Researcher: The target is the putative triphosphatase YjbK from Bacillus subtilis.

Target sequence: MSQEIEIEFKNMLTKQEFKNIASALQLTEKDFTDQKNHYFDTDSFALKQKHAALRIRRKNGKYVLTLKEPADVGLLETHQQLSEVSDLAGFSVPEGPVKDQLHKLQIDTDAIQYFGSLATNRAEKETEKGLIVLDHSRYLNKEDYEIEFEAADWHEGRQAFEKLLQQFSIPQRETKNKILRFYEEKRKSI

Starting minibinder: MSDVKLRVTESGNRFTVTLEVSPRTPEALEALDEMIVKARGIIADAEALGYDVGVKAVVFIGGSTPERKRAALARIREAFGPYLEELQ

In silico complex, binder last:
Amino acid sequence: MSQEIEIEFKNMLTKQEFKNIASALQLTEKDFTDQKNHYFDTDSFALKQKHAALRIRRKNGKYVLTLKEPADVGLLETHQQLSEVSDLAGFSVPEGPVKDQLHKLQIDTDAIQYFGSLATNRAEKETEKGLIVLDHSRYLNKEDYEIEFEAADWHEGRQAFEKLLQQFSIPQRETKNKILRFYEEKRKSI
Amino acid sequence: MSDVKLRVTESGNRFTVTLEVSPRTPEALEALDEMIVKARGIIADAEALGYDVGVKAVVFIGGSTPERKRAALARIREAFGPYLEELQ
């Protein structure tokens, strides 16, 4: 497949709204899977100053190191699969394409250190109208809840999502992406 | 692993089009050209409905050459320059 299109709708939830939806979908703790993102920079925030970001994502037992860096337009992403990572504080960027790109950005890779994590506990439920996704995220000193809905058609999907929110008496709420919420919270602790 | 993925995310009045490109082959650039047409149509529809539209573009480096990377970025700049969101 050379092309893929994905349509999704997002809304922030309160804890009670999240619980009500999970209960109605008959989702229990065993239906949720864990994903963690660990973020790295130097003490001087050299990556942030260059509008770049470095992370390790742990999902389904796999660890992927990702560097996001700006391009003339948009982003460049470099991915590198890792062995299991058990010591974030002692982590050193391994040889490979991510380290190569960091050197091109003139980043002192020996100065890179862990500075925080975002953990997401996710459940998915297929319905006739689309895929419902429930996320419980924890990061720094905060936690939040959100619903995502994936649909095959934009107009039908929007109607279905609006009905879903109305069914649970959930007002529409704009949802920032998880990484942005993490950095906004990190800025408060600096 | 798709060569080109378009994600449309709606939250409140915010409408975000995310375009992800893995320009591993010349055919991936052709796929990007086709997806750009679709994305521009979707953006036009969203603007007509009053949404606040932004575009996020991601080019994956793995398995590509510098020439194909530059070609993908050039296509994205030409098509979406006014909509591209500043990274945070």

All structures and binding effects here are computed predictions, not measurements.

The first step is A46Y. In the binder's first helix, Ala46 only grazes target Trp154. What does tyrosine do?

Modeller: Predicted binding is far weaker, so the starting design remains the current lead. The variant cannot be placed reliably on the target, leaving its contacts unknown. There may be too little room for a large ring beside Trp154.

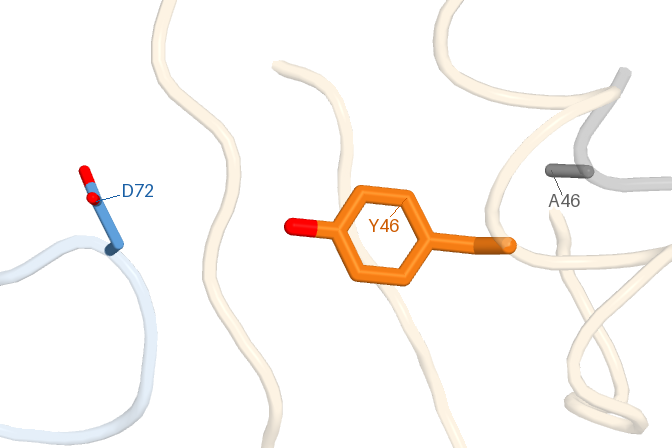
A46Y with target Asp72, the old binder overlaid on the new pose, showing the old side chain in gray, the new in orange and target residues in blue. In every panel, a dashed line is a polar contact in that particular model; the text counts only contacts that most of the models share.

Researcher: Binder Ala31 rests against target Gln3 and hydrogen-bonds to it through its backbone. What about A31T?

Modeller: Predicted affinity is about the same, and alanine stays. Threonine still touches Gln3 but loses the hydrogen bond, which suggests that bond is dispensable.

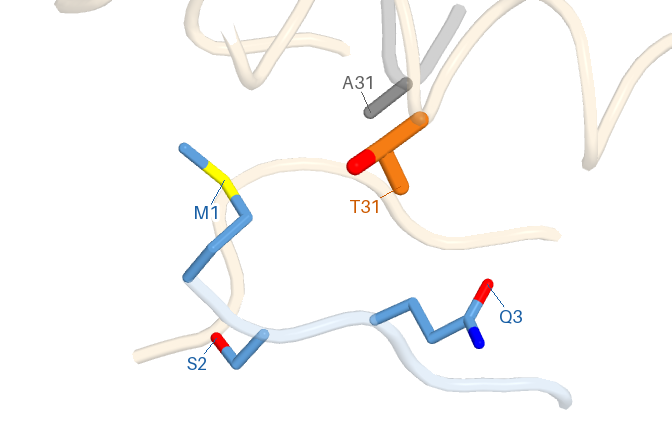
A31T beside target Met1, Ser2 and Gln3.

Researcher: On the binder's second strand, Phe15 lies against target Trp154. How does F15L fare?

Modeller: Predicted affinity rises slightly, making this the current lead. Leucine keeps the Trp154 contact, while elsewhere binder Val8 meets target Ile7. A smaller hydrophobic side chain seems sufficient, and may let the neighbouring strand settle more comfortably.

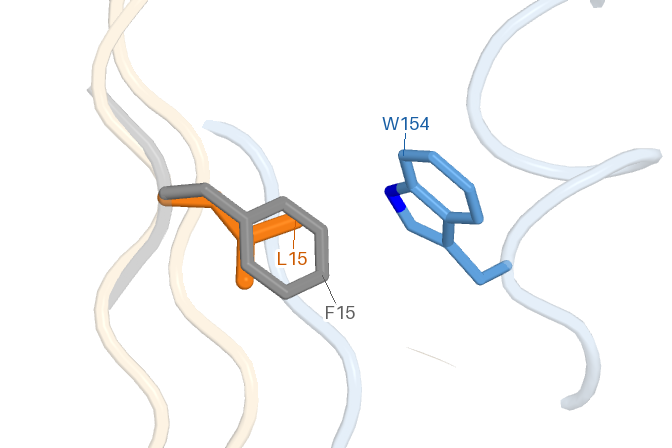
F15L next to target Trp154.

Researcher: Next come D3T and L84F, both in binder loops. Asp3 hydrogen-bonds with target Ser2, and Leu84 touches target Val73.

Modeller: Predicted binding hardly moves, so neither is kept. Thr3 retains the bond between its backbone and that of Ser2, and Phe84 still touches Val73. Both appear to do much the same jobs as before.

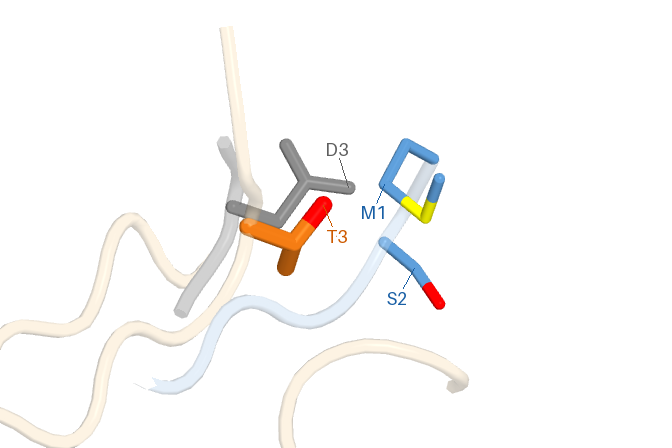
D3T with target Met1 and Ser2.

Researcher: What of V58L? Val58, on the binder's third strand, sits against target Leu75 and Glu77.

Modeller: It matches the current lead in silico and is set aside. Leucine keeps both neighbours and also reaches target Leu76, but small losses elsewhere may offset the added packing.

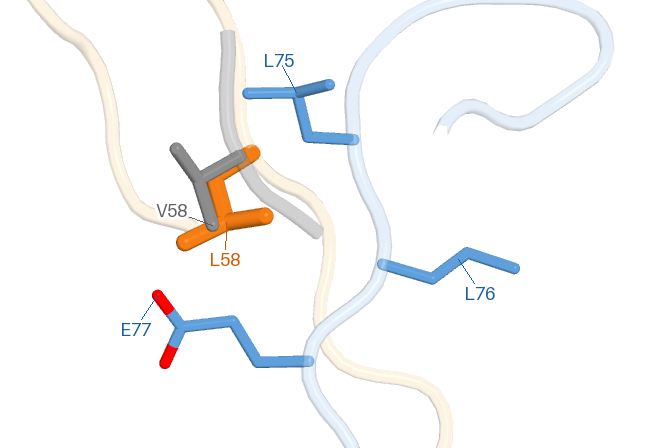
V58L alongside target Leu75, Leu76 and Glu77.

Researcher: On the binder's first strand, Leu6 pairs its backbone with target Glu4 and Glu6 and touches Ile5. What happens with L6N?

Modeller: Predicted affinity falls slightly, so leucine stays. Asparagine preserves the pairing and the Ile5 contact, but a polar amide is probably a poorer partner for that hydrophobic side chain.

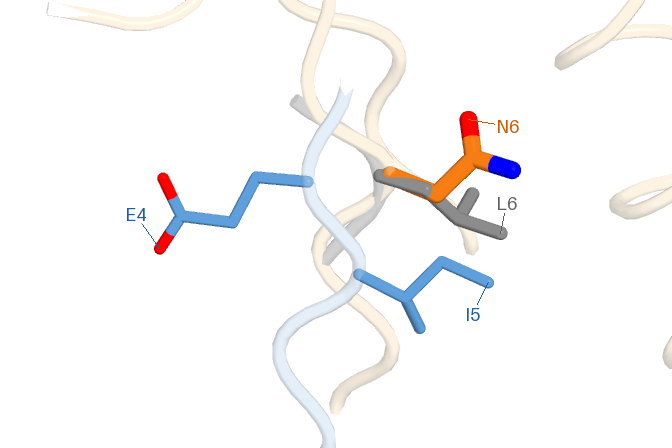
L6N near target Glu4 and Ile5.

Researcher: Further along that strand is E10Q. Glu10 makes backbone bonds with target Glu8 and Lys10, touches Phe9 and Arg158, and hydrogen-bonds to Trp154.

Modeller: Predicted binding is stronger, and this becomes the current lead. Glutamine keeps those contacts except Arg158, while binder Ser11 now nestles against target Lys10, Glu174 and Thr175. The target strand is rich in glutamate, so removing a negative charge plausibly eases repulsion.

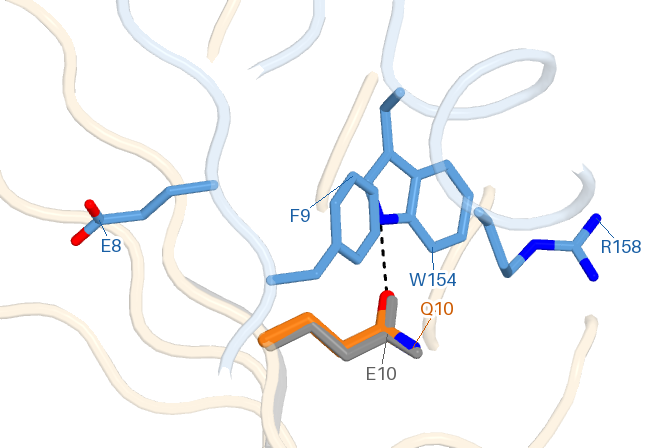
E10Q among target Glu8, Phe9, Trp154 and Arg158.

Researcher: How about V4L with A46S? Binder Val4 pairs with the backbone of target Ser2 and Glu4, and binder Ala46 now rests on target Trp154.

Modeller: The pair underperforms in silico and is dropped. Leu4 keeps the pairing and adds target Gln3, while Ser46 still touches Trp154. A hydroxyl may be poorly accommodated against that ring, but either change could be responsible.

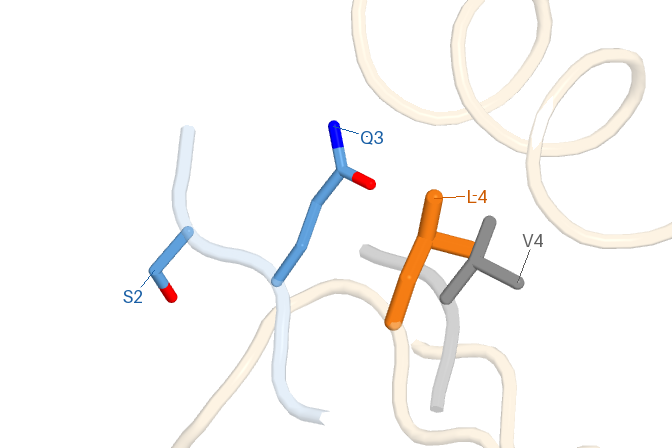
V4L beside target Ser2 and Gln3.

Researcher: In the binder's first helix, Glu34 hydrogen-bonds to target Gln3. What does E34N do?

Modeller: Predicted affinity is essentially unchanged, and glutamate stays. The shorter asparagine scarcely reaches Gln3, so this hydrogen bond probably contributes little.

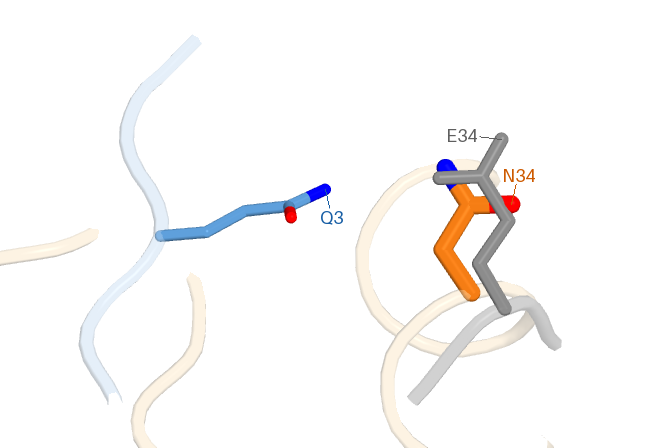
E34N with target Gln3.

Researcher: The next step combines D3V and E27R. Binder Asp3 bonds to target Ser2 through its backbone, while Glu27, in the first helix, has no lasting target contact.

Modeller: Predicted binding stays level, and neither is carried forward. Val3 keeps the backbone pairing with Ser2, and both new residues touch target Met1. Packing against a probably mobile chain end may offer little.

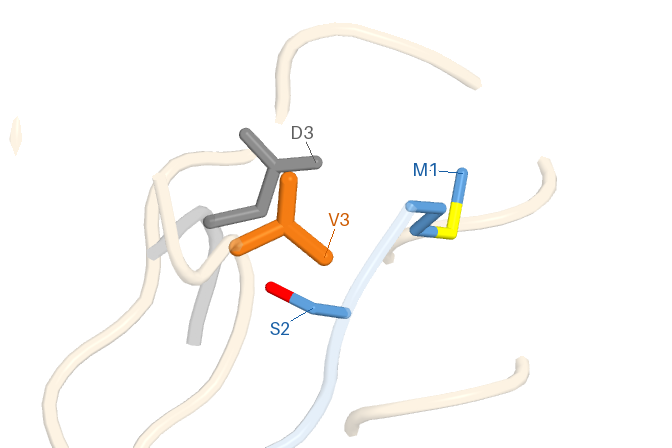
D3V near target Met1 and Ser2.

Researcher: And Q10V with F60K? Binder Gln10 pairs with the target strand, touches Phe9 and hydrogen-bonds to Trp154. Phe60, in a binder loop, lies against target Glu77 and His79.

Modeller: There is no clear shift in predicted affinity, so the current lead stands. Val10 keeps the pairing and packs against Phe9 and Trp154, while Lys60 retains only Glu77. Unless the changes offset each other, being uncharged may matter more at position 10 than bonding to Trp154.

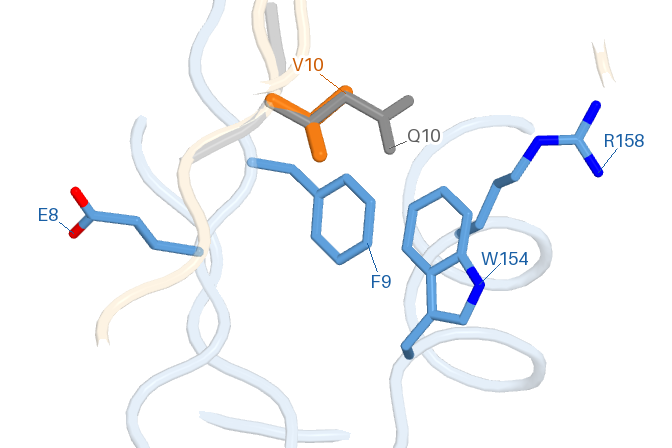
Q10V among target Glu8, Phe9, Trp154 and Arg158.

Researcher: Now T9I and A31L. Binder Thr9 hydrogen-bonds to target Glu8 and touches both it and Lys10. Binder Ala31 contacts target Gln3.

Modeller: Predicted binding is much the same, and both are left behind. Ile9 gives up Glu8 but keeps Lys10, while Leu31 reaches target Met1 as well as Gln3. Added packing may balance the lost polar contact.

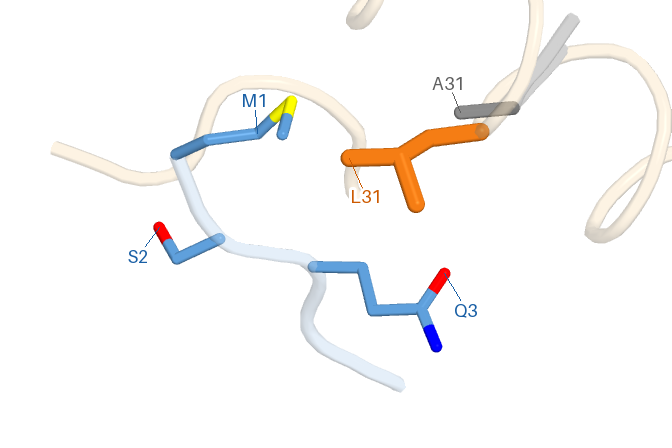
A31L beside target Met1, Ser2 and Gln3.

Researcher: What about A31S with F60R? Binder Ala31 still touches target Gln3, and binder Phe60 target Glu77 and His79.

Modeller: Predicted affinity holds steady, so neither is adopted. Ser31 touches Gln3 and bonds to it through its backbone. Arg60 forms a salt bridge with Glu77 and a hydrogen bond to His79. These bonds may only repay the cost of displacing water.

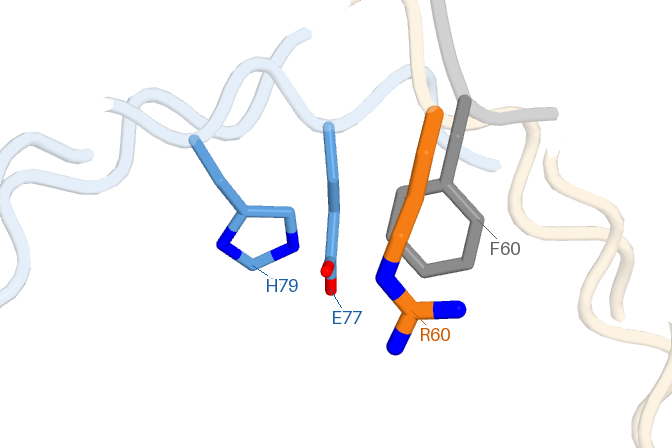
F60R with target Glu77 and His79.

Researcher: Then come I61A and L73Q. Ile61, in a binder loop, pairs with the backbone of target Glu77 and touches Gln101. Leu73, in the binder's second helix, meets target Ala71.

Modeller: Together they slightly outperform the current lead in silico, and both are kept. Ala61 holds the backbone bond and touches target Leu76, while Gln73 shifts to target Val73. Binder Val59 and Lys69 lose their packing against Leu76. The contacts do not explain the gain, and neither change can be credited alone.

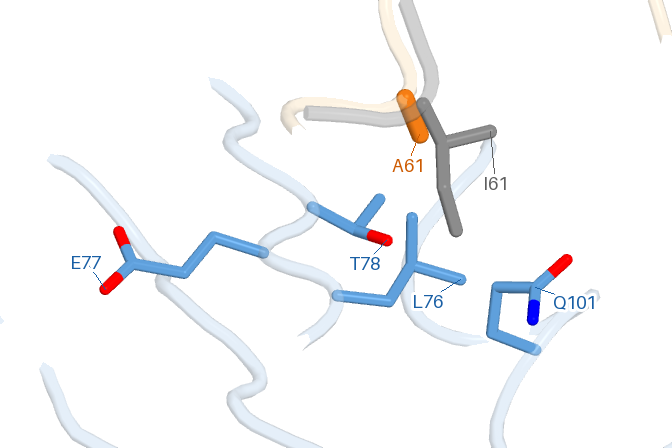
I61A amid target Leu76, Glu77, Thr78 and Gln101.

Researcher: How do Y51R and F60E fare? Tyr51, in a binder loop, leans on target Trp154 and Arg158, and binder Phe60 on target Glu77 and His79.

Modeller: Predicted affinity is higher, and both join the current lead. Arg51 forms a salt bridge with target Glu162, despite lying near the like-charged Arg158. Glu60 only brushes target Leu76. Binder Lys56 gains a salt bridge to target Asp72, while binder Ala57 loses its backbone bond to target Leu75. The new charge pairs may drive the gain, though the two changes cannot be separated.

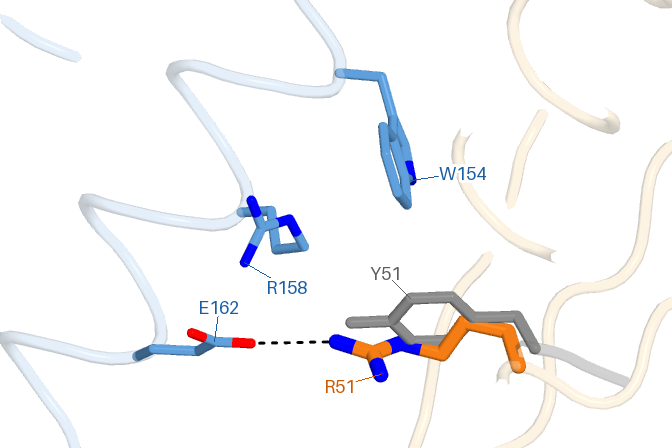
Y51R with target Trp154, Arg158 and Glu162.

Researcher: Which design is best overall?

Modeller: The one carrying E10Q, F15L, Y51R, F60E, I61A and L73Q. Its predicted binding is far stronger than the starting design's, and its interface is modelled with confidence.

Final sequence: MSDVKLRVTQSGNRLTVTLEVSPRTPEALEALDEMIVKARGIIADAEALGRDVGVKAVVEAGGSTPERKRAAQARIREAFGPYLEELQ

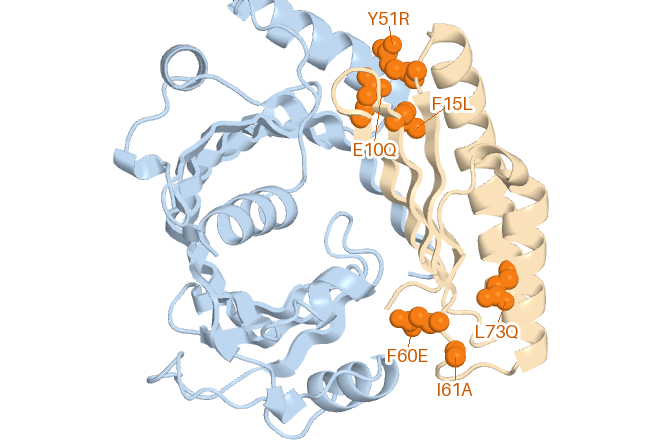
The whole final complex, with the target pale blue, the binder pale orange and side chains that differ from the start as orange spheres.

Researcher: What does this target want from a binder?

Modeller: The predictions favor a binder strand whose positions 4, 6, 8 and 10 pair with the target backbone from Ser2 to Lys10. They prefer hydrophobic leucine at 6, against target Ile5, and an uncharged residue at 10. Binder Arg7 and Thr9 supply polar partners for target Glu6 and Glu8.

Around target Trp154, the favored design places aliphatic side chains at binder positions 15, 42 and 49, with a small alanine at 46. Positive residues at 51 and 56 meet target Glu162 and Asp72. Binder Val58 touches target Leu75, but the starting backbone pairing in that region is gone.

Binder positions 3, 31 and 34 appear tolerant, and extra contacts at the target's chain end bring no clear predicted benefit. The predictions argue most strongly against a bulky ring at 46, and also against a negative charge at 10, the pairing of V4L with A46S and, mildly, a polar side chain at 6.